The site on this sigma factor from Actinomycetes is an awkward mixture for a binder. Greasy and aromatic side chains lie on its helices among acidic and basic ones, so a binder has to bury the first group without stranding the charges of the second. The binder here was a nanobody, altered by swaps tried in small groups, each on the parent, meaning the best design so far. Structures and outcomes alike were computed: every change in binding reported here is a prediction, and none was measured.

Target, sigma factor: MSDHATNPATEAFVAHRNLPCTVAYEMLGSAADAEDVLQETWLRWVKADLGQVRDQRAYLVRITIRQSLDRLRTIT
Starting nanobody: QVQLVESGGGLVQAGASLRLSCAASGSTALISGNPGGWYRQAPGKQRELVAAITSSGRSTNYADSVKGRFTISRDRAKNMVYLQMNSLKPEDTAVYYCNFILIRLSDIPPSWGQGTQVTVSS

Predicted structure:
């Protein structure tokens, strides 16, 4: 366990971070845009009531897709 | 490694404003590559995230208790993170800390700074 600014939500995000990284890069085709989406996904993730989430990986992917779609609408 | 120095706290009356500053130094990749955050810890409570800002500065998020009153910002060139606190309430009394949230693979999380005390009297 880290004794720094880590909390359970961030630990869960980091444990699954390959999923949002892969999804964002595949949808956006740009490492810079994918990095922004990854951080925006984290912002939404830490505000979520994760106790009400049955499948955290699926939920994380859903947030990532939404943030990626929002980004695509801005850059089209 | 990253060193963090918080400043700008003080004793103020309810309704007042304060601007907190966080000077970060050390690993440029860690500082510029991760979201920045302001946290607070009141006596007997756990440290809680109050506000966060992406490394690019384009996106922010806030705890519900401070939304509309607090504004996080950053100066990438100076490695500074700021928290503008308006309409302060006694419930905002806490030690405020800044840090960076390691969402990228990094083996060395920053140590917490000493923080800056904010005390809001009624």
């Amino acid at each position: 366990m880290s004794d720094h600014a880590t909390n359970p939500a961030t630990e869960a995000f980091v444990a699954h971070r390959n999923l949002p990284c892969t999804v964002a890069y595949e949808m956006l085709g740009s490492a810079a845009d994918a990095e922004d989406v990854l951080q925006e996904t984290w912002l939404r993730w830490v505000k979520a009531d994760l106790g009400q989430v049955r499948d955290q990986r699926a939920y994380l992917v859903r947030i990532t897709i939404r943030q990626s779609l929002d980004r695509l609408r801005t850059i089209t | 490694q990253v060193q963090l120095v918080e400043s700008g706290g003080g004793l103020v009356q309810a309704g007042a404003s304060l601007r907190l500053s966080c000077a970060a130094s050390g690993s440029t990749a860690l500082i510029s590559g991760n979201p920045g955050g302001w946290y607070r810890q009141a006596p007997g409570k756990q440290r809680e995230l109050v506000a966060a800002i992406t490394s690019s500065g384009r996106s922010t998020n806030y705890a519900d208790s401070v939304k509309g009153r607090f504004t996080i910002s950053r100066d990438r060139a100076k490695n500074m993170v700021y928290l503008q606190m308006n309409s302060l309430k006694p419930e905002d009394t806490a030690v405020y800390y800044c840090n960076f949230i390691l969402i990228r693979l990094s083996d060395i999380p920053p140590s917490w700074g000493q923080g800056t005390q904010v005390t809001v009297s009624s």

In the starting model, the binder's CDR1 and CDR2 lay along target residues Q39, E40, W42, L43 and K47. Binder P35 and A52 rested on W42, S55 hydrogen-bonded to Q39, and R58 formed a salt bridge with D36. CDR3 supplied I101 against W42, I103 among F13, L38, Q39 and W42, and R104 in a salt bridge with E35.

Trial 1 combined N34S (CDR1), S59T (CDR2) and I101L (CDR3). N34 only grazed target Q39, S59 hydrogen-bonded to E40 and lay against it, and I101 covered W42. Affinity after N34S/S59T/I101L was predicted to stand below that of the parent, which was kept. The model could not place the variant reliably, so its new contacts are unknown. All three swaps were chemically mild, and the contacts do not show which one mattered.

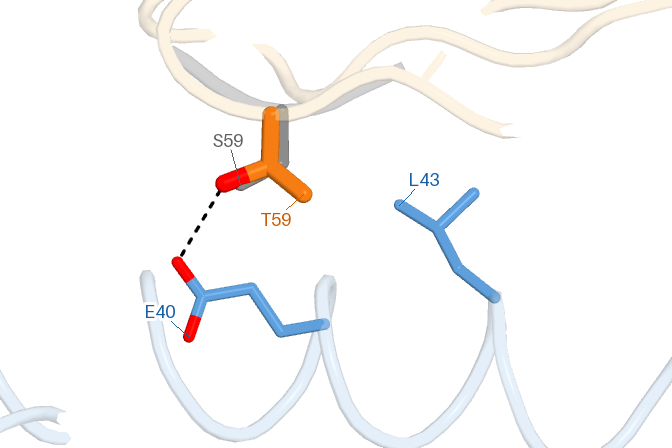
S59T in CDR2, with the old side chain in gray, the new one in orange and target residues E40 and L43 in blue. In every panel, a dashed line is a polar contact in that particular model; only those that persist from model to model count as bonds in the text.

Trial 2 took R58Y and N61Y in CDR2 with I103F in CDR3. R58 paired with target D36 but sat near the like charge of R71; the side chain of N61 hydrogen-bonded to the backbone of L43; I103 filled a greasy patch around F13, L38 and W42. As far as binding the target goes, R58Y/N61Y/I103F was predicted to be neutral, and the parent stayed. Y58 lost the salt bridge and Y61 moved onto V46 and K47, while F103 kept all of I103's contacts, probably because it is also greasy.

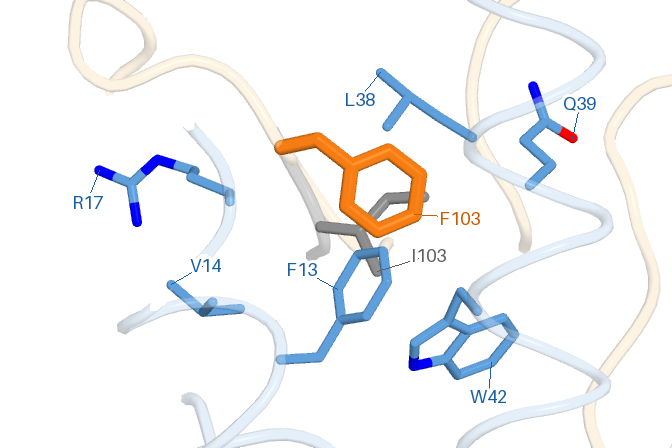
I103F in CDR3, among target residues F13, V14, R17, L38, Q39 and W42.

Trial 3 paired R104T with P110H, both in CDR3. R104 held its salt bridge with target E35, and P110 made slight contact with H4. Given R104T/P110H, the model expected binding that was essentially unaltered, and the parent stayed. T104 merely brushed R17 and L38, H110 brushed D3, and the backbone hydrogen bond from I103 to R17 disappeared. The contacts do not explain why losing a salt bridge carried no predicted cost.

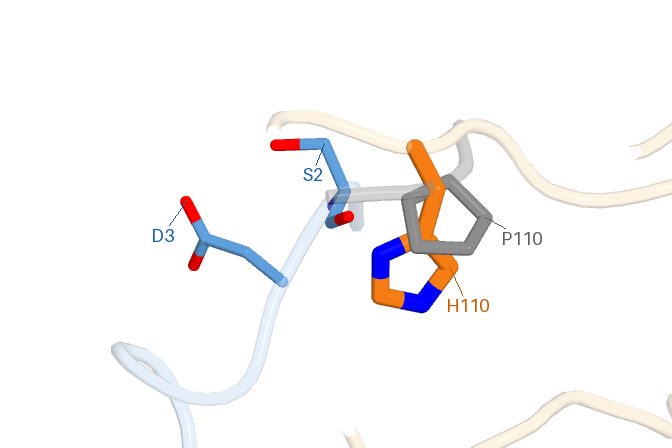
P110H in CDR3, near target residues S2 and D3.

Trial 4 joined R58Y (CDR2) to P109A and S111A (CDR3). R58 again bridged to target D36, P109 rested on H4, and S111 touched nothing on the target. The R58Y/P109A/S111A variant was predicted to be a stronger binder than the parent, and all three swaps were carried forward. Y58 only skimmed E40, but the whole pose shifted: binder Y39 reached N7 and T10, and R47 settled on T6. These framework contacts may account for the gain, though no single swap can be credited.

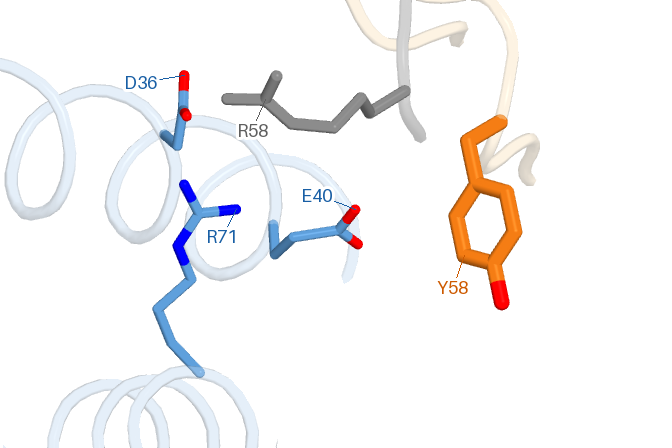
R58Y in CDR2, near target residues D36, E40 and R71.

Trial 5 put phenylalanine at two positions, I53F in CDR2 and L105F in CDR3. I53 scarcely met target L43; L105 was now buried among C21, Y25, A31, A34 and E35, with a backbone hydrogen bond to E35. Introduce I53F/L105F and what came out was a predicted decline in binding, so the parent stayed. F105 kept the backbone bond but lost the packing, perhaps because the larger ring did not fit where leucine had.

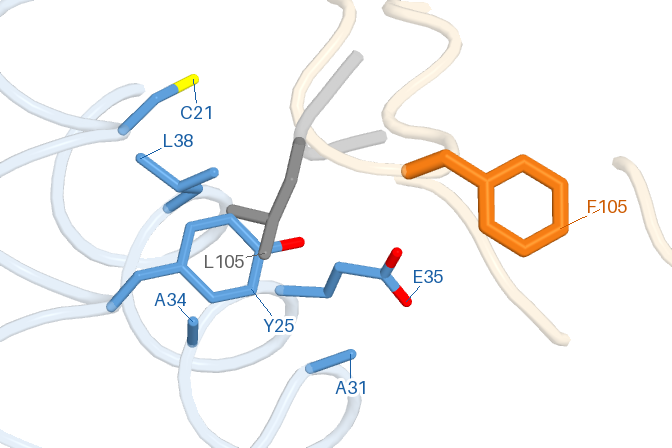
L105F in CDR3, with target residues C21, Y25, A31, A34, E35 and L38.

Trial 6 changed three neighbors in CDR3: I101W, I103Q and R104Y. I101 covered target W42, I103 lay on L38 and Q39, and R104 lightly touched C21 and E35. Affinity after I101W/I103Q/R104Y was predicted to stand far below that of the parent, which was retained. No trustworthy pose emerged. Polar glutamine was probably a poor replacement for greasy I103, but the trial does not separate the three.

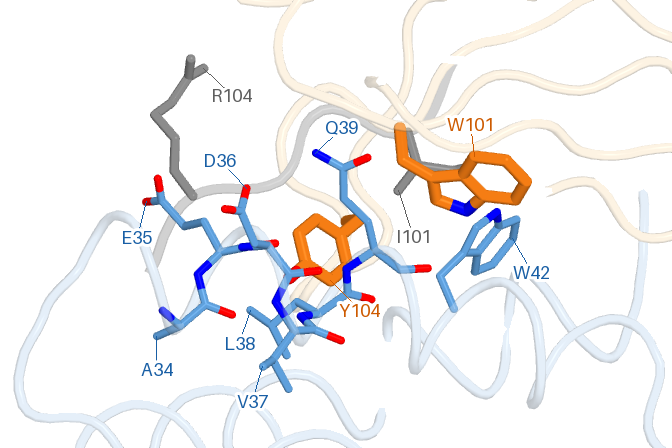
R104Y and I101W in CDR3, laid onto the earlier pose, with target residues A34, E35, D36, V37, L38, Q39 and W42.

Trial 7 made S32G (CDR1), T54S (CDR2) and I101L (CDR3). S32 had no target contact, T54 leaned on L43, and I101 on W42. As far as binding the target goes, S32G/T54S/I101L was predicted to be detrimental, and the parent stayed. L101 held W42 and added F13, yet S54 made only light contacts, and binder L49, A52 and P110 each gave up a contact. Serine lacks threonine's methyl group, which may explain the thinner contact at 54.

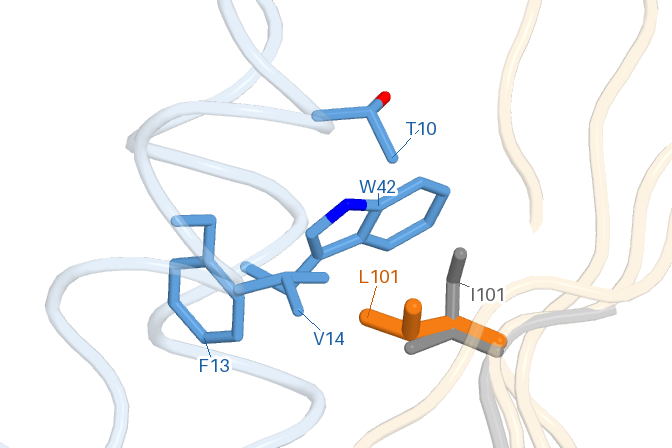
I101L in CDR3, with target residues T10, F13, V14 and W42.

Trial 8 tested P35T in CDR1 with A52M in CDR2. P35 lay on target Q39 and W42, and A52 on L43. Given P35T/A52M, the model expected binding that was greatly diminished, and the parent stayed. The variant had no dependable pose. Methionine is much larger than alanine and may have crowded a close contact, though P35T could equally have contributed.

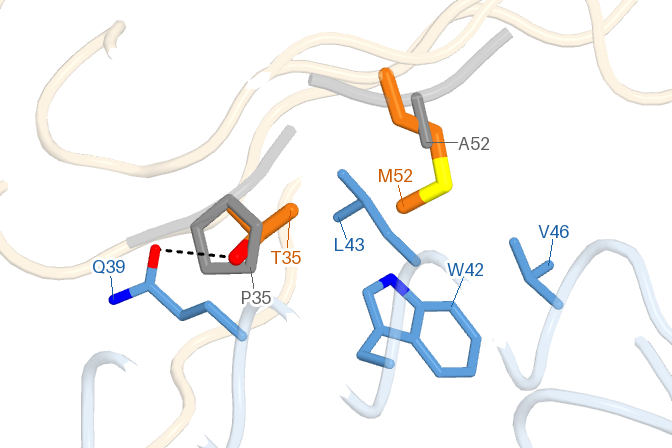
P35T and A52M, near target residues Q39, W42, L43 and V46.

Trial 9 enlarged two CDR1 residues, G33L and N34Y. G33 made a backbone hydrogen bond to target Q39, which N34 touched only lightly. The G33L/N34Y variant was predicted to be no different from the parent in binding, and the parent stayed. Both contacts persisted. Since residue 33 reached Q39 through its backbone, its side chain was probably free to change.

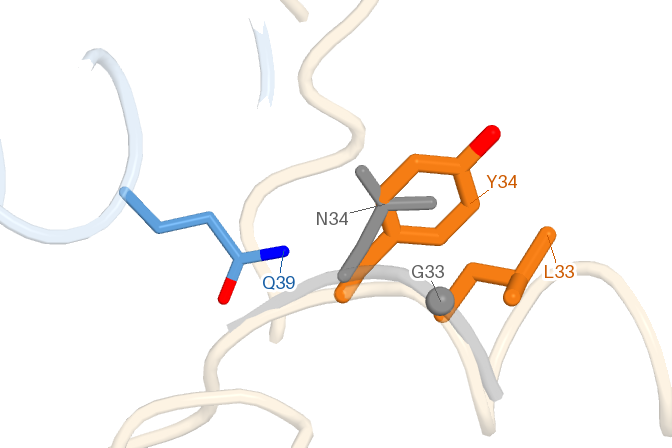
G33L and N34Y in CDR1, beside target residue Q39.

Trial 10 brought together A52D (CDR2) and L105V (CDR3). A52 sat against target L43, and L105 filled its site among C21, Y25, A31, A34 and E35. Introduce A52D/L105V and what came out was a steep predicted decline in binding; the parent stayed. The new contacts could not be modelled with confidence. Aspartate would set a charge against greasy L43, and valine is smaller than leucine; either could have hurt.

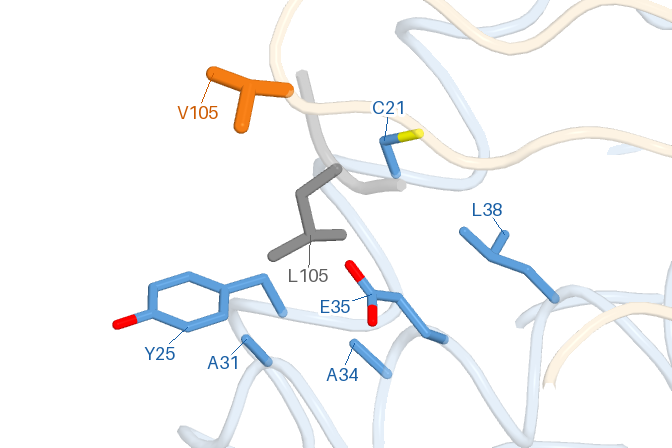
L105V in CDR3, laid onto the earlier pose, with target residues C21, Y25, A31, A34, E35 and L38.

Trial 11 altered R104I, D107N and I108L, all in CDR3. R104 just touched target C21 and E35, D107 formed a salt bridge with R17, and I108 rested on F13 and R17. Affinity after R104I/D107N/I108L was predicted to stand below that of the parent, which was kept. The pose moved: N107 and L108 met nothing on the target, and Y39 lost N7 and T10. Neutral asparagine cannot form aspartate's salt bridge, a likely part of the cost.

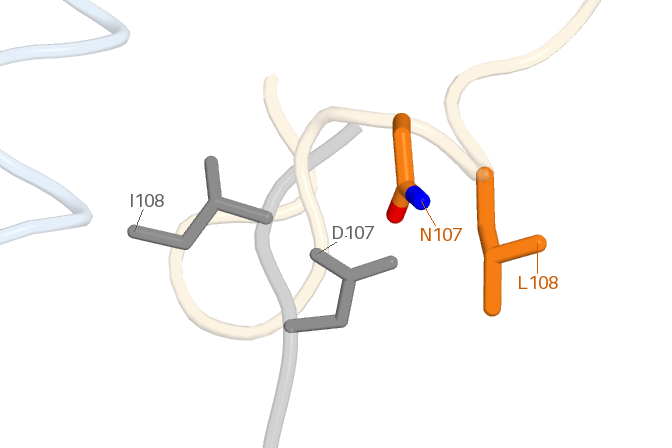
I108L and D107N in CDR3, with the old binder laid onto the new pose and no target residue close enough to draw.

Trial 12 grouped S32G (CDR1) with I101L and P110D (CDR3). S32 was free of the target, I101 covered W42, and P110 sat on T10. As far as binding the target goes, S32G/I101L/P110D was predicted to be strongly detrimental, and the parent stayed. The model gave no reliable placement. P110D exchanged a nonpolar ring for a negative charge, a plausible but unisolated cause.

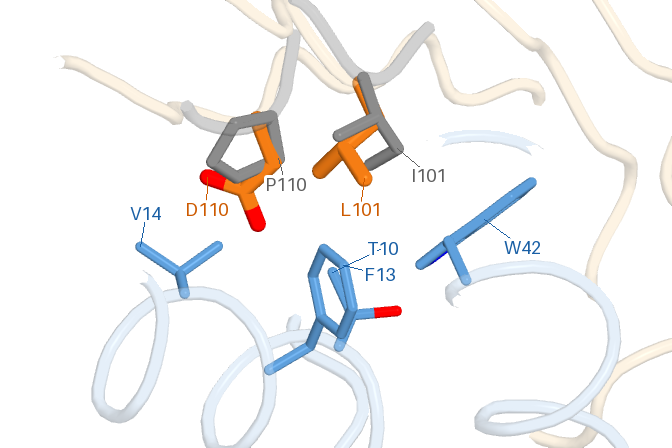
I101L and P110D in CDR3, with target residues T10, F13, V14 and W42.

Trial 13 assembled I53P (CDR2), I101L and L105I (CDR3). I53 grazed target L43, I101 lay on W42, and L105 occupied its site beside C21, Y25 and E35. Given I53P/I101L/L105I, the model expected binding that was severely diminished, and the parent stayed. Again the pose was unreliable. Isoleucine matches leucine in size but not in shape, which may matter at a residue so enclosed.

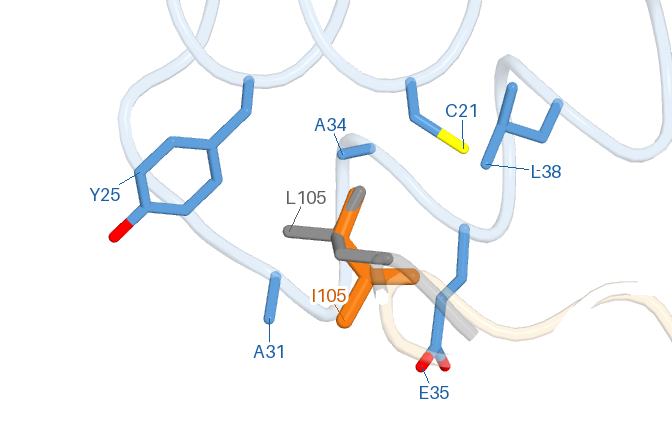
L105I in CDR3, with target residues C21, Y25, A31, A34, E35 and L38.

Trial 14 set I101F beside L105K in CDR3. I101 covered target W42, and L105 packed among C21, Y25, A31, A34 and E35. The I101F/L105K variant was predicted to be a much weaker binder than the parent, which was kept. Its contacts could not be resolved. Lysine's charge probably suited the greasy part of that site badly, even with E35 nearby.

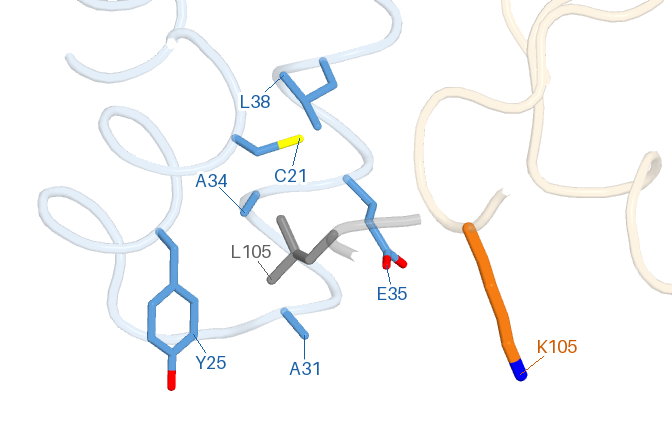
L105K in CDR3, laid onto the earlier pose, with target residues C21, Y25, A31, A34, E35 and L38.

Trial 15 introduced L102A and A111S in CDR3. Neither old residue touched the target. Introduce L102A/A111S and what came out was a predicted improvement in binding; both swaps were carried forward. The new residues made no target contact either, so the contacts leave the gain unexplained.

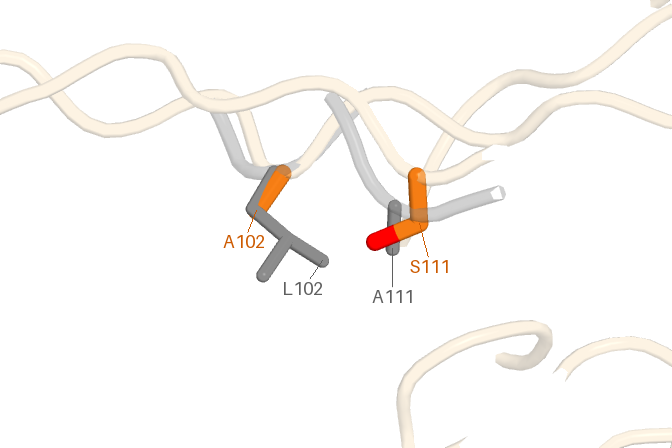
L102A and A111S in CDR3, with no target residue close enough to draw.

Trial 16 trimmed A52G in CDR2 and I101T in CDR3. A52 lay on target W42 and L43, and I101 on W42. Affinity after A52G/I101T was predicted to stand level with that of the parent, which stayed. G52 only brushed L43, while T101 still covered W42; that surviving contact may be why little changed.

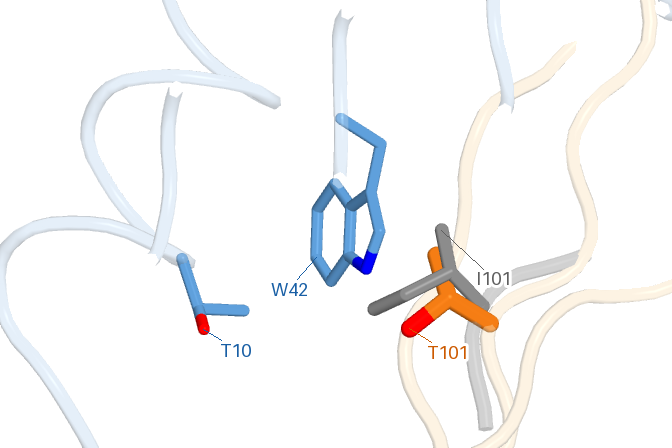
I101T in CDR3, near target residues T10 and W42.

Trial 17 joined N61H (CDR2) to A109P (CDR3). The side chain of N61 hydrogen-bonded to the backbone of target L43 and lay on L43 and K47; A109 touched nothing. As far as binding the target goes, N61H/A109P was predicted to be beneficial, and both were carried forward. H61 packed on V46 and K47, P109 lightly met V14 and R17, and R104 regained its salt bridge with E35. That restored charge pairing may have helped, but the two swaps were not separated.

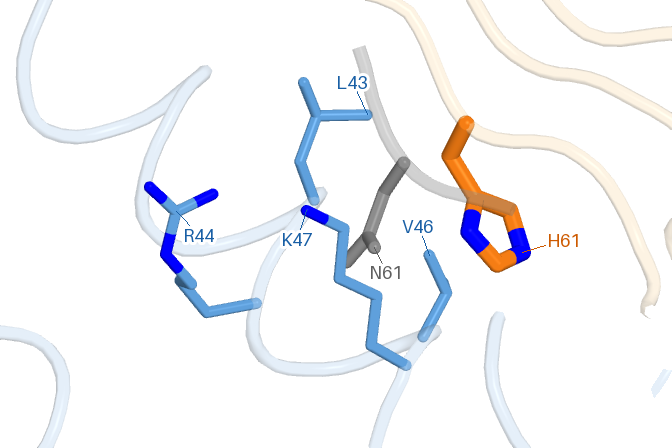
N61H in CDR2, with target residues L43, R44, V46 and K47.

Trial 18 comprised L30G and G33K in CDR1 and Y58R in CDR2. L30 and Y58 made no steady target contact, while G33 kept its backbone hydrogen bond to Q39. Given L30G/G33K/Y58R, the model expected binding that was improved, and all three were carried forward. K33 preserved the backbone bond, R58 lightly touched D36, and R104 gained a backbone hydrogen bond to R17. Two added positive charges near an acidic stretch of the target may have helped, though the trial does not isolate them.

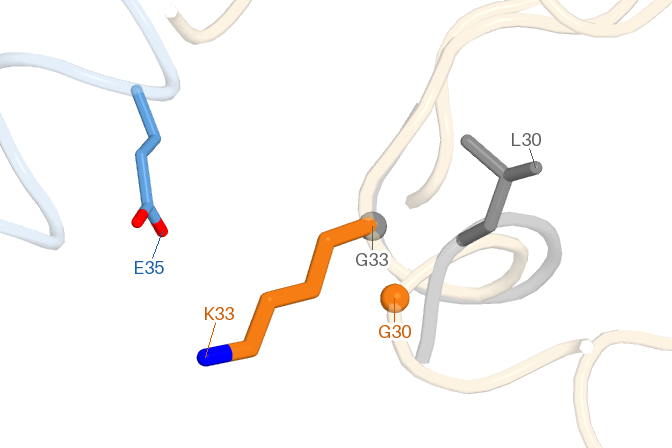
G33K and L30G in CDR1, near target residue E35.

The design from Trial 18 was the overall best, with predicted binding far stronger than the start. Because positions 58, 109 and 111 had returned to their original residues, it differed from the start only by L30G, G33K, N61H and L102A.

Final nanobody: QVQLVESGGGLVQAGASLRLSCAASGSTAGISKNPGGWYRQAPGKQRELVAAITSSGRSTHYADSVKGRFTISRDRAKNMVYLQMNSLKPEDTAVYYCNFIAIRLSDIPPSWGQGTQVTVSS

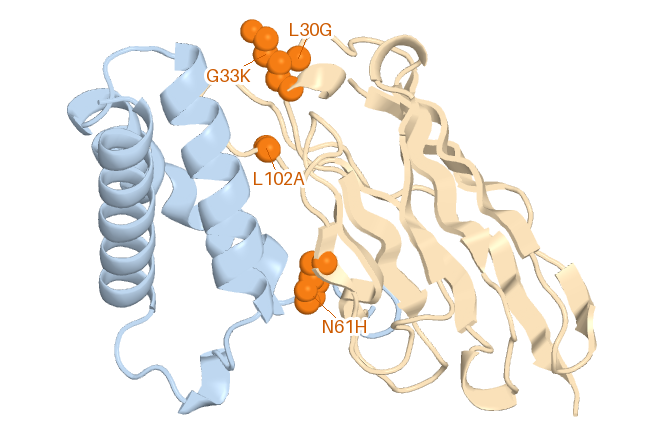
The whole final complex, with the target in pale blue, the binder in pale orange and the side chains that differ from the start as orange spheres.

For this target, the predictions favored a binder that covers W42 with compact residues. P35, A52 and I101 did this in the final model. At 52, glycine was tolerated alongside I101T, whereas methionine and aspartate appeared only in variants that fell sharply. At 101, threonine was tolerated, but every variant with leucine, phenylalanine or tryptophan declined, always with other swaps present.

Position 105 called for leucine: phenylalanine, valine, isoleucine and lysine all came with losses, though never alone. Position 103 called for a greasy side chain against F13 and L38; phenylalanine served as well as isoleucine, while glutamine appeared in a much weaker variant.

Charge and polarity mattered around these greasy contacts, with less certainty. R104 paired with E35 in the final model, yet threonine there once cost nothing. D107 is best left acidic near R17, on the evidence of one mixed trial. S55 hydrogen-bonded to Q39 and was never changed. Position 33 accepted leucine and lysine, since its bond to Q39 came from the backbone, and position 61 accepted tyrosine or histidine over V46 and K47. Position 58 was not decisive, as arginine and tyrosine each featured in improvements.

What the predictions advise against is bulk or negative charge at 52, any replacement of L105 tried here, and a polar residue at 103.